# Notebook: a minibinder on the metal-motif face of a small transporter domain

Target, a heavy metal transporter from Candidatus Woesearchaeota (possibly one domain of it): MKTINIQTTGMHCSSCEMLVSEALEDLPGVSKAAADHKTGKISVTFDEQQSSVEAIKDCIKEQGYEA
Starting design, a 94-residue minibinder: GSIIIEFKNKLIVVELIIHGEEYVQLKVGIDDAKTDEPLKAIRIRIPTKNASIEELEREIIERVLELAKEYIEESSFEELKKILRERAKELINQ

Modelled complex:
């Protein structure tokens, strides 16, 4: 398991944090995601053999945020 | 695009994200306006072929009211629907 922090832009509300965290946790290999809309940082814990930083960033972009 | 509606001490957040010609993602969230606490949120994907202006407006209203049942009195829903009809058109046309 590895934990990374990804800087994003475009997230403006607390329920937005909830939705992006749920979307990331639905990815294979992701065990935990926590988003902070005030800083734009998303912390993701994942299994590198099942997921990747690229897949995580793609999910964030699908949610409508820049990563 | 997105809109934020403050109504009865709640913040209702609606976002539409267009993913090419395949689908539109609709996100609806409700936060406590005083504490900024997230109360509930949902997301759905609507195939682009089903994403007419009328269909998106209907989906926005229905999904917002679905979330609102737990946090806003049903006696206020007619007022909320009127606000949603106007604001949903703004969002769809962004």

## The site and the starting contacts

The binder meets two neighboring parts of the target. One is the Cys13 to Cys16 stretch, a CxxC motif of the kind that commonly binds metal in this family, with the helix that follows it (Met18, Leu19, Ala23, Asp26). The other is the chain's end, from Lys61 to Tyr65. The surface mixes a greasy patch at Leu19, acidic side chains at Glu62 and Asp26, and exposed backbone.

In the starting model, three binder strands and a loop cover this site. On strand 2, Val13 rests against target Cys13, Ile17 covers Gln63 and Gly64, and His19 hydrogen-bonds to the backbone of Glu62. On strand 3, Tyr23, Gln25 and Lys27 reach the target's tail, while Asp31 holds Ser14 and Ser15. Asp36 and Pro38 in the loop meet the same serines. On strand 4, Ala41 sits on Leu19, Arg43 pairs with Asp26, and Arg45 pairs with Glu62.

Every gain, loss or lack of change described here is calculated, as are the structures; none is measured.

## Strand 4 over Leu19 and Glu62

The first mutant changes two strand 4 residues of the binder: alanine 41 to glycine and arginine 45 to histidine. Together they are predicted to be harmless, with no clear change in binding, and the baseline stays as it was. Ala41 covers target Leu19; Gly41 leaves only light contact with Met18 and Leu19. Arg45 forms a salt bridge with Glu62, whereas His45 only grazes it. The modelled interface seems to tolerate both thinner contacts.

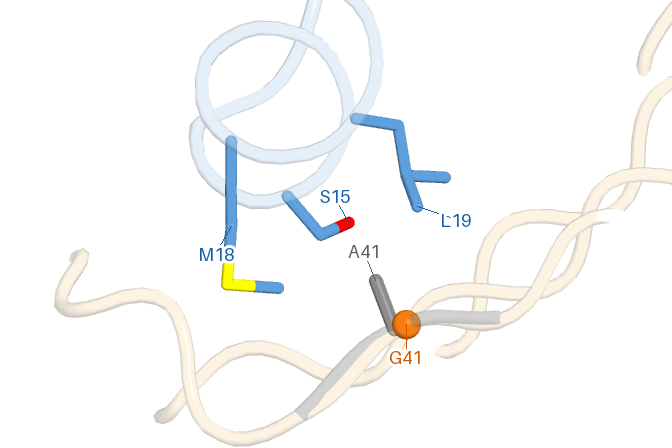
Alanine 41 to glycine, with the old side chain in gray, the new one in orange and target residues Ser15, Met18 and Leu19 in blue. Here and below, any dashes link polar atoms that lie close in one sampled model; a bond that most other predictions lack is treated as absent in the text.

## Strand 3 at Glu62 and Gln63

The next mutant carries glutamine 25 to leucine on strand 3 and isoleucine 42 to valine on strand 4. It is predicted to bind worse than the baseline, which is kept. The Gln25 side chain hydrogen-bonds to the backbone of target Glu62, and Ile42 lightly touches Leu19. The model settles on no reliable pose for the mutant, so its new contacts are unknown. Leucine cannot make glutamine's hydrogen bond, which may contribute to the loss.

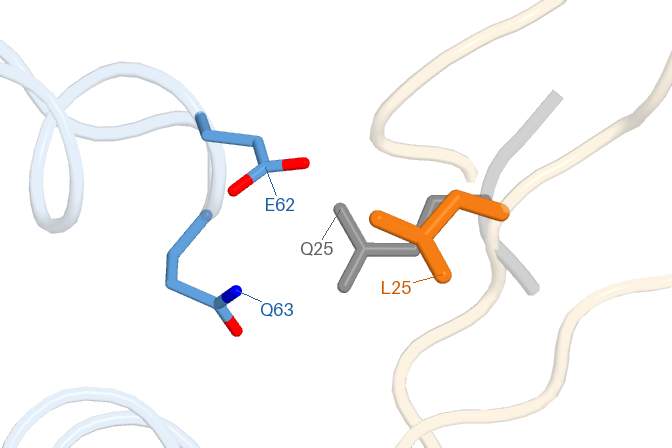
Glutamine 25 to leucine, laid onto the earlier design's pose, near target residues Glu62 and Gln63.

The same two edits return with a third, proline 38 to alanine in the binder's loop. This mutant, too, is predicted to destabilize the complex relative to the baseline, which does not change. Pro38 lies against target Ser14, Ser15 and Met18. Again no dependable pose emerges, so the contacts cannot say what Ala38 contributes. Adding it does not rescue the pair.

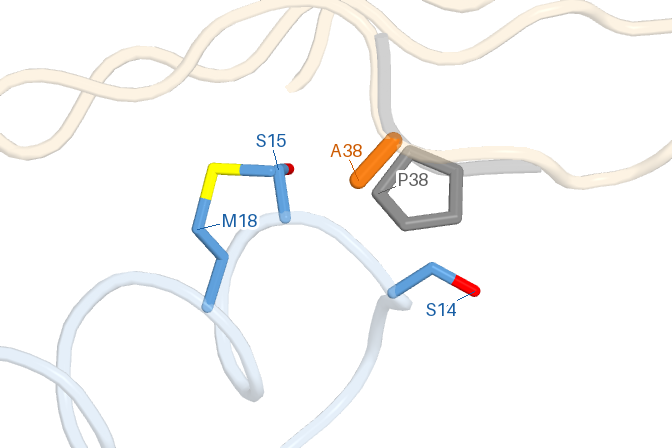
Proline 38 to alanine, beside target residues Ser14, Ser15 and Met18.

## Strand 2 along the target's tail

Here isoleucine 17 becomes glutamine and histidine 19 becomes leucine, both on strand 2. The modelled interaction gets weaker, and the baseline is retained. Ile17 covers target Gln63 and Gly64, while His19 hydrogen-bonds to the backbone of Glu62 and lies against that residue. The mutant has no trustworthy pose. The edits put a polar group where a greasy one sat and a greasy group where a polar one sat, a plausible reason for the loss, though the two effects cannot be separated.

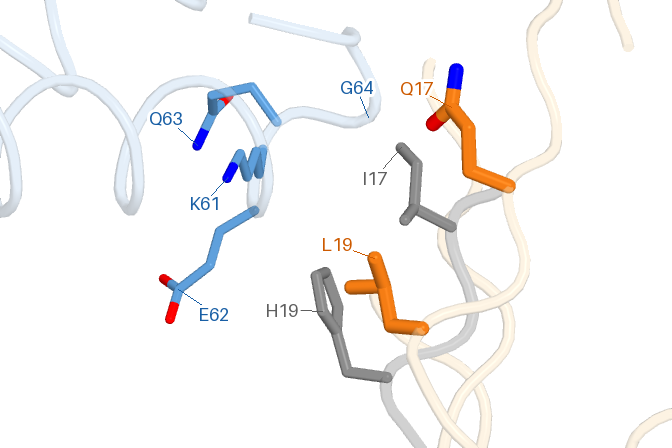
Isoleucine 17 to glutamine and histidine 19 to leucine, with target residues Lys61, Glu62, Gln63 and Gly64.

## The loop at Ser14 and Ser15, with strand 4

This mutant combines proline 38 to alanine, arginine 45 to histidine, and glutamate 54 to arginine on helix 1. It is predicted to bind better than the baseline and replaces it. Ala38 still sits on target Ser14 and Ser15 but gives up Met18. His45 has no steady contact in place of Arg45's salt bridge with Glu62, and residue 54 has none before or after. Binder Arg43 exchanges its salt bridge with Asp26 for a hydrogen bond to Gln63. These contacts do not account for the gain, and no single edit can claim it.

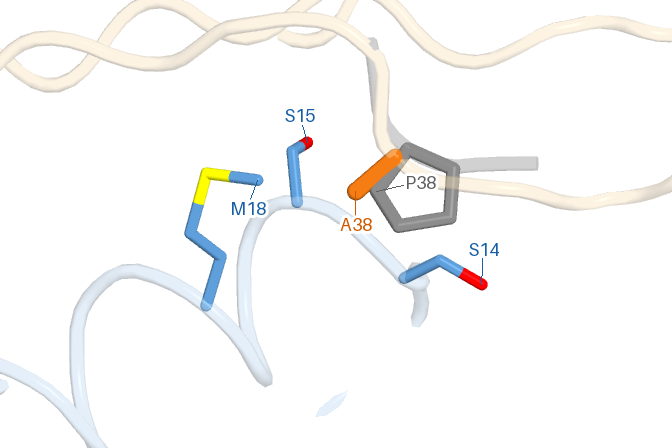
Proline 38 to alanine in the loop, with target residues Ser14, Ser15 and Met18.

## Strand 3 at Gln63, on the new baseline

Glutamine 25 to leucine and isoleucine 42 to valine are now tried on the new baseline. The pair is predicted to stabilize the complex by a large margin, and the mutant becomes the baseline. Leu25 gives up the hydrogen bond to Glu62's backbone and rests on target Gln63; Val42 keeps the light touch on Leu19. Arg43 regains Ala23 and its salt bridge with Asp26, losing the hydrogen bond to Gln63, while Asp31 loses its packing against Ser14.

The same pair fails on the starting design, even with Ala38 present. What differs here is His45 and Arg54, so the value of the pair appears to depend on one or both of them.

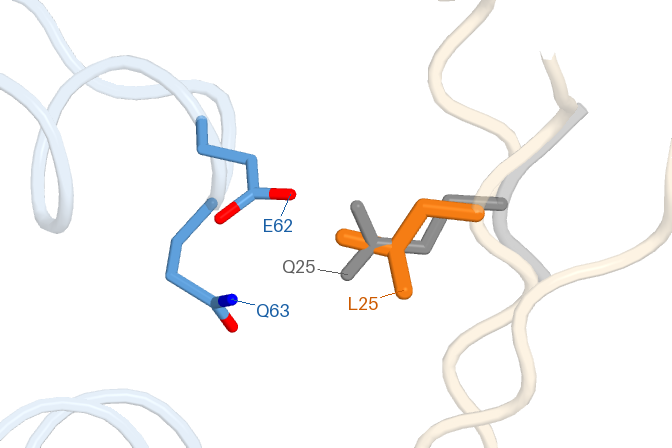
Glutamine 25 to leucine, with target residues Glu62 and Gln63.

## Tyr23 and Lys27 at the tail

Two strand 3 edits come next: tyrosine 23 to glutamate and lysine 27 to arginine. They are predicted to be very harmful together, and the baseline holds. Tyr23 hydrogen-bonds to target Glu62 and lies against it. Lys27 covers Leu19 and hydrogen-bonds to both Tyr65 and the backbone of Gln63. No pose for the mutant can be relied on. Glu23 would place a negative charge near the negative Glu62, a likely source of repulsion, but the share owed to Arg27 is unknown.

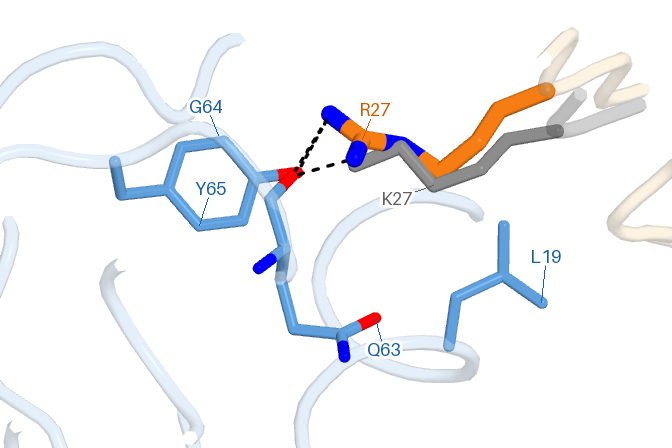
Lysine 27 to arginine, near target residues Leu19, Gln63, Gly64 and Tyr65.

## Strand 2 from Cys13 to Gly64

This mutant has valine 13 to threonine, isoleucine 17 to tyrosine, and isoleucine 30 to histidine on strand 3. It is predicted to bind far worse, so the baseline stands. Yet the contacts look healthy. Thr13 still meets target Cys13, Tyr17 covers Gln63 as well as Gly64, and the backbone of His30 gains a hydrogen bond to Ser15. Arg43 adds Leu19, and only Ala38's contact with Ser15 disappears. Nothing in this list explains so large a loss.

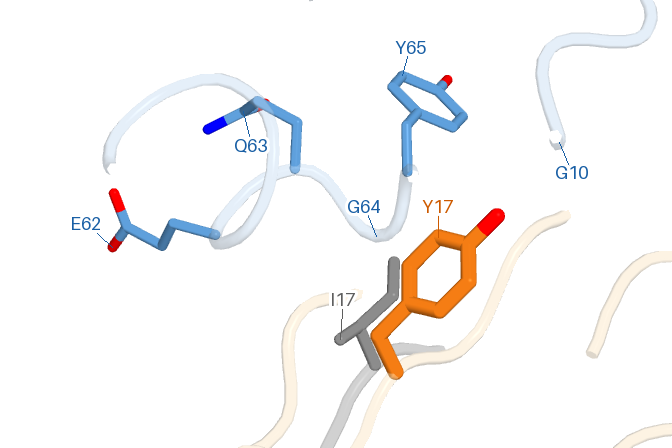
Isoleucine 17 to tyrosine, with target residues Gly10, Glu62, Gln63, Gly64 and Tyr65.

Valine 13 to isoleucine is now paired with alanine 41 to glycine. The modelled interaction gets stronger, and this mutant is the new baseline. Ile13 keeps Val13's place against target Cys13, and its larger greasy side chain may fill that spot better. Gly41 again touches Met18 and Leu19 only lightly. Elsewhere Asp31 regains Ser14 and Arg43 reaches Leu19. The edits are not separated, though glycine 41 was also part of the earlier neutral mutant.

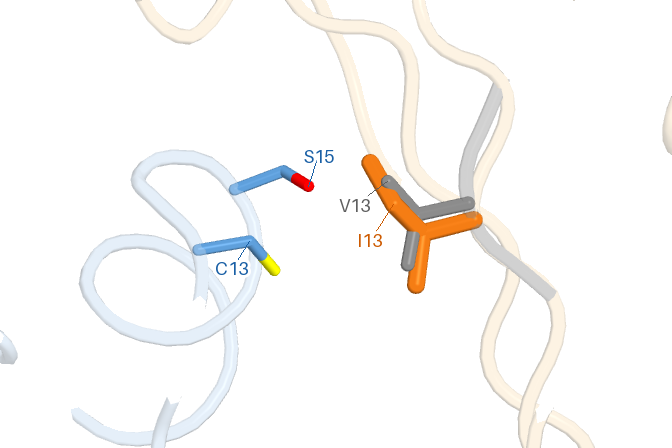
Valine 13 to isoleucine, beside target residues Cys13 and Ser15.

## Strand 3 and its neighbor Glu15

Glutamate 15 to valine on strand 2 joins leucine 25 to phenylalanine on strand 3. The mutant is predicted to destabilize the complex severely, and the baseline is unchanged. Glu15 makes slight contact with target Cys16 and Tyr65, and Leu25 sits on Gln63. The mutant's pose is too uncertain to read. Phenylalanine is bulkier than leucine and may not fit there, but the change at 15 could matter equally.

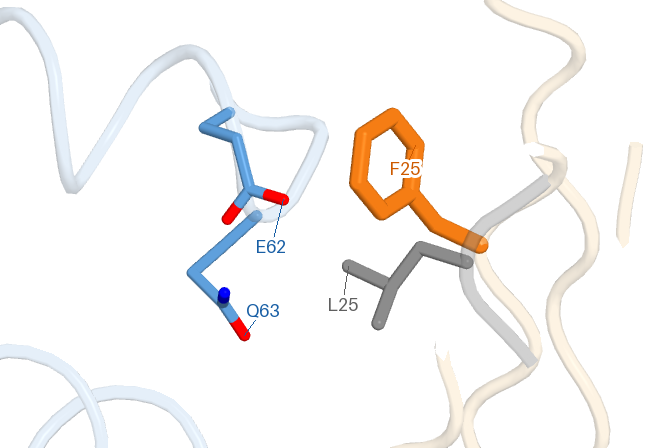
Leucine 25 to phenylalanine, laid onto the earlier design's pose, near target residues Glu62 and Gln63.

Lysine 27 to arginine comes back, this time with glycine 29 to glutamine. The pair is predicted to be strongly harmful, leaving the baseline in place. Lys27 has the same contacts as before, with Leu19, Tyr65 and the backbone of Gln63, and Gly29 lightly meets target Ser15. Once more there is no secure pose. Arginine keeps the positive charge, so charge alone does not seem to satisfy this site; the added bulk of Gln29 is another possible cause.

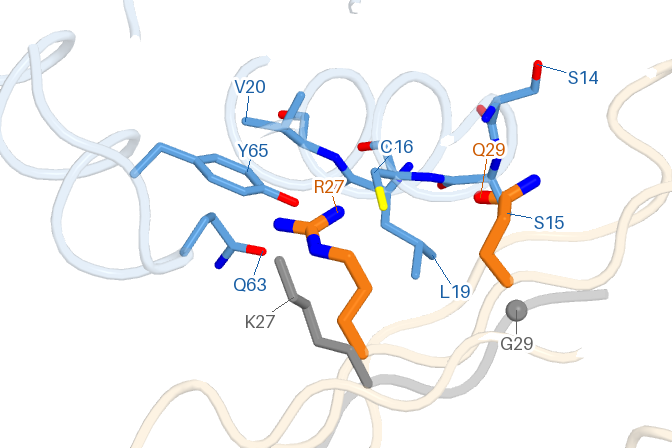
Lysine 27 to arginine and glycine 29 to glutamine, laid onto the earlier design's pose, with target residues Ser14, Ser15, Cys16, Leu19, Val20, Gln63 and Tyr65.

## Arg43 at Asp26, with its neighbors

Leucine 25 to asparagine and arginine 43 to serine are made together. The modelled interaction becomes much weaker, and the baseline is not replaced. Asn25 trades Leu25's packing on target Gln63 for a faint touch on Glu62. Ser43 keeps only a trace of contact with Leu19, losing Ala23 and the salt bridge with Asp26. Tyr23 also loses Glu62, and Asp31 loses its packing on Ser15. Uncharged serine cannot replace arginine's salt bridge, which probably accounts for part of the loss.

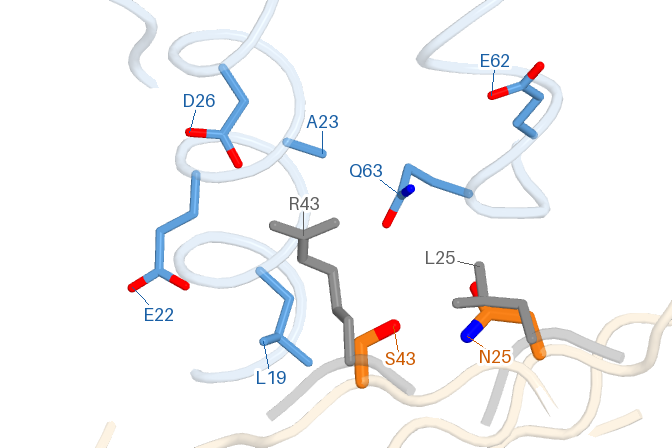
Arginine 43 to serine and leucine 25 to asparagine, with target residues Leu19, Glu22, Ala23, Asp26, Glu62 and Gln63.

Glutamate 15 to arginine is combined with tyrosine 23 to serine. This mutant is predicted to bind worse, and the baseline remains. Arg15 gains a hydrogen bond to the backbone of target Gly64 and packs there. Ser23, however, has no steady contact where Tyr23 had both packing and a hydrogen bond with Glu62, and Asp31 loses Ser15. Serine is small and lacks an aromatic ring, so the new arginine contacts may not make up for the missing tyrosine.

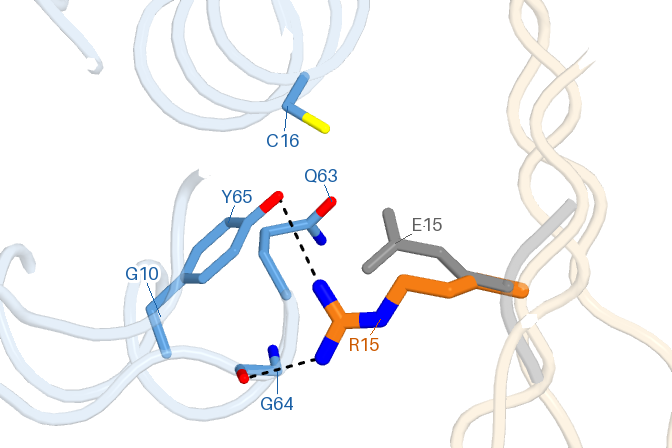
Glutamate 15 to arginine, with target residues Gly10, Cys16, Gln63, Gly64 and Tyr65.

Three strand 4 edits follow: valine 42 to alanine, arginine 43 to methionine, and histidine 45 to aspartate. They are predicted to be severely harmful as a set, so the baseline is kept. In it, Val42 brushes target Leu19, Arg43 spans Leu19 and Ala23 and pairs with Asp26, and His45 hydrogen-bonds to Glu62. The mutant gives no firm pose. Its edits remove a positive charge near Asp26 and add a negative one near Glu62, both likely to be unfavorable.

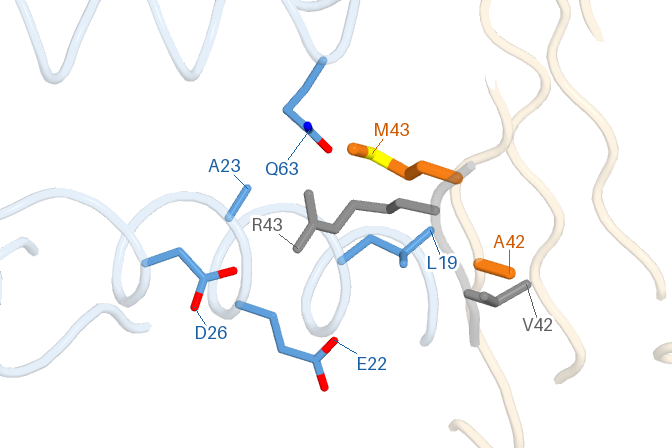
Arginine 43 to methionine and valine 42 to alanine, with target residues Leu19, Glu22, Ala23, Asp26 and Gln63.

## Residues 15 and 42 at the interface edge

Glutamate 15 to lysine appears with valine 42 to proline. A large loss of binding is predicted, and the baseline does not move. Both original residues make only light contact, Glu15 with target Cys16 and Tyr65, Val42 with Leu19. The mutant's pose is unresolved. Proline lacks the backbone hydrogen that strands use for pairing, so it may disturb strand 4 itself.

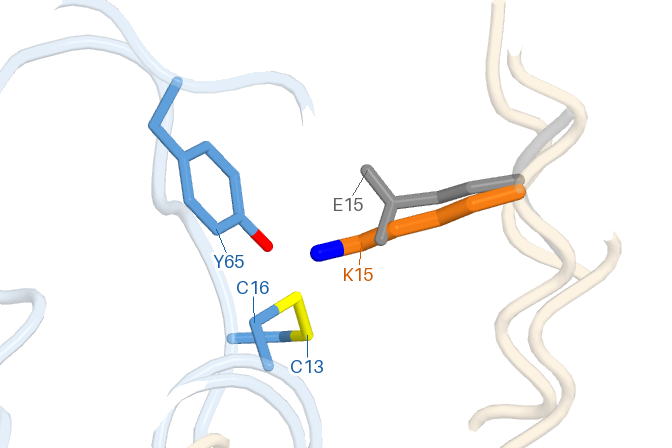
Glutamate 15 to lysine, laid onto the earlier design's pose, near target residues Cys13, Cys16 and Tyr65.

Valine 42 to phenylalanine is joined by isoleucine 3 to phenylalanine on strand 1 and leucine 56 to lysine on helix 1. The mutant is predicted to be harmful, and the baseline carries on. Phe42 touches target Leu19 as lightly as Val42 does, and residues 3 and 56 have no steady target contact in either version. The contacts offer no explanation.

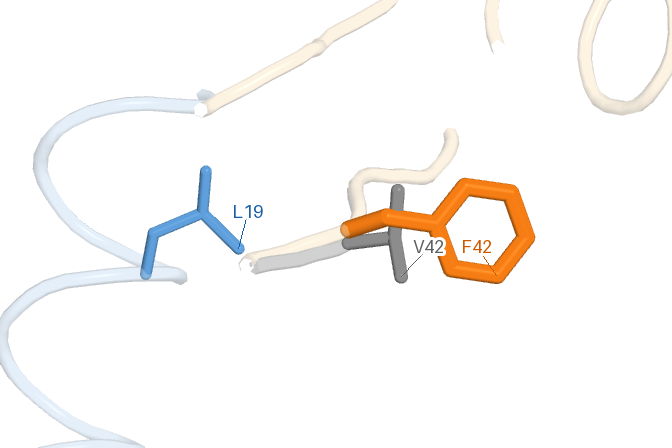
Valine 42 to phenylalanine, beside target residue Leu19.

## His19 and Leu25 around Glu62

Histidine 19 to phenylalanine and leucine 25 to isoleucine make up this mutant. It is predicted to bind far worse than the baseline, which stays. His19 hydrogen-bonds to the backbone of target Glu62 and packs on that residue, while Leu25 covers Gln63. No pose is reliable enough to show what replaces them. Phenylalanine's side chain cannot hydrogen-bond as histidine's does, a probable contributor, but the effect of Ile25 is not isolated.

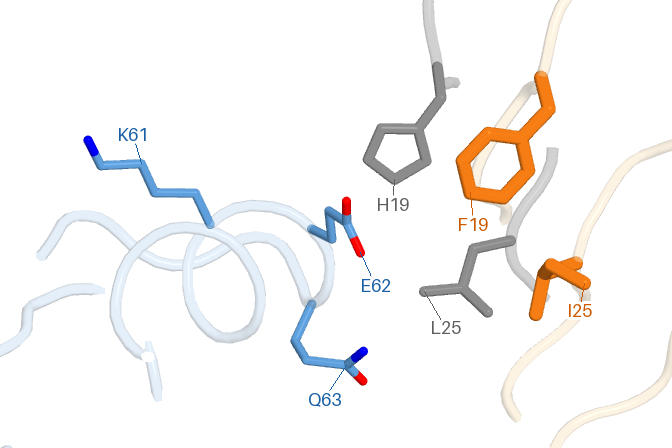
Histidine 19 to phenylalanine and leucine 25 to isoleucine, with target residues Lys61, Glu62 and Gln63.

## The final design and what this target wants

The best design is the mutant that introduced Ile13 and Gly41, which also carries Leu25, Ala38, Val42, His45 and Arg54. It is predicted to bind far better than the starting design: GSIIIEFKNKLIIVELIIHGEEYVLLKVGIDDAKTDEALKGVRIHIPTKNASIRELEREIIERVLELAKEYIEESSFEELKKILRERAKELINQ

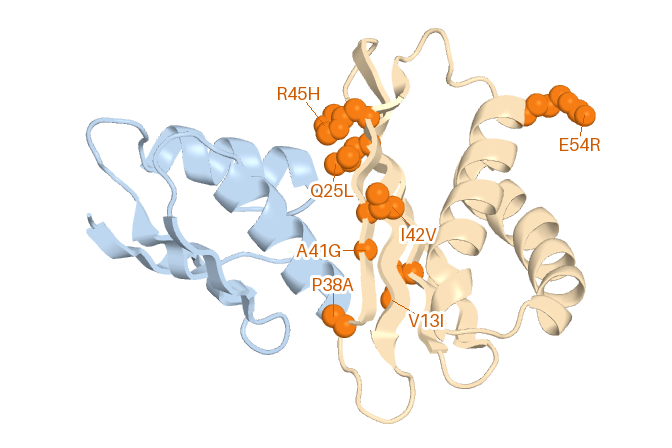
The whole final complex, with the target in pale blue, the binder in pale orange and the side chains that differ from the start as orange spheres.

At the target's tail, the predictions favor histidine at 19, tyrosine at 23 and lysine at 27, which together engage Glu62, Gln63 and Tyr65. Every replacement tried there belongs to a losing mutant, including arginine at 27 twice, though always beside other edits. Greasy side chains suit 13, against Cys13, and 17, against Gln63 and Gly64. Leucine at 25 is favored only in the later background; phenylalanine, asparagine and isoleucine there all come with large predicted losses, again in company.

On strand 4, arginine at 43 is the natural partner for Asp26 and also covers Leu19 and Ala23. Histidine at 45 is accepted and meets Glu62 in the final model, while an acidic residue near Glu62 is best avoided. Position 41 tolerates glycine, and valine at 42 is the safest choice seen. In the loop, alanine at 38 is compatible with the best design. Asp31 and Asp36 hold Ser14 and Ser15 throughout the final interface; neither was varied, so keeping them is a cautious choice rather than a tested one.

Glutamate 15 touches little, yet its three replacements all sit in losing mutants, so it too is better left alone. The broader lesson is that context matters: the same leucine and valine pair is predicted to hurt one background and greatly help another, and a healthy set of contacts does not guarantee a better prediction.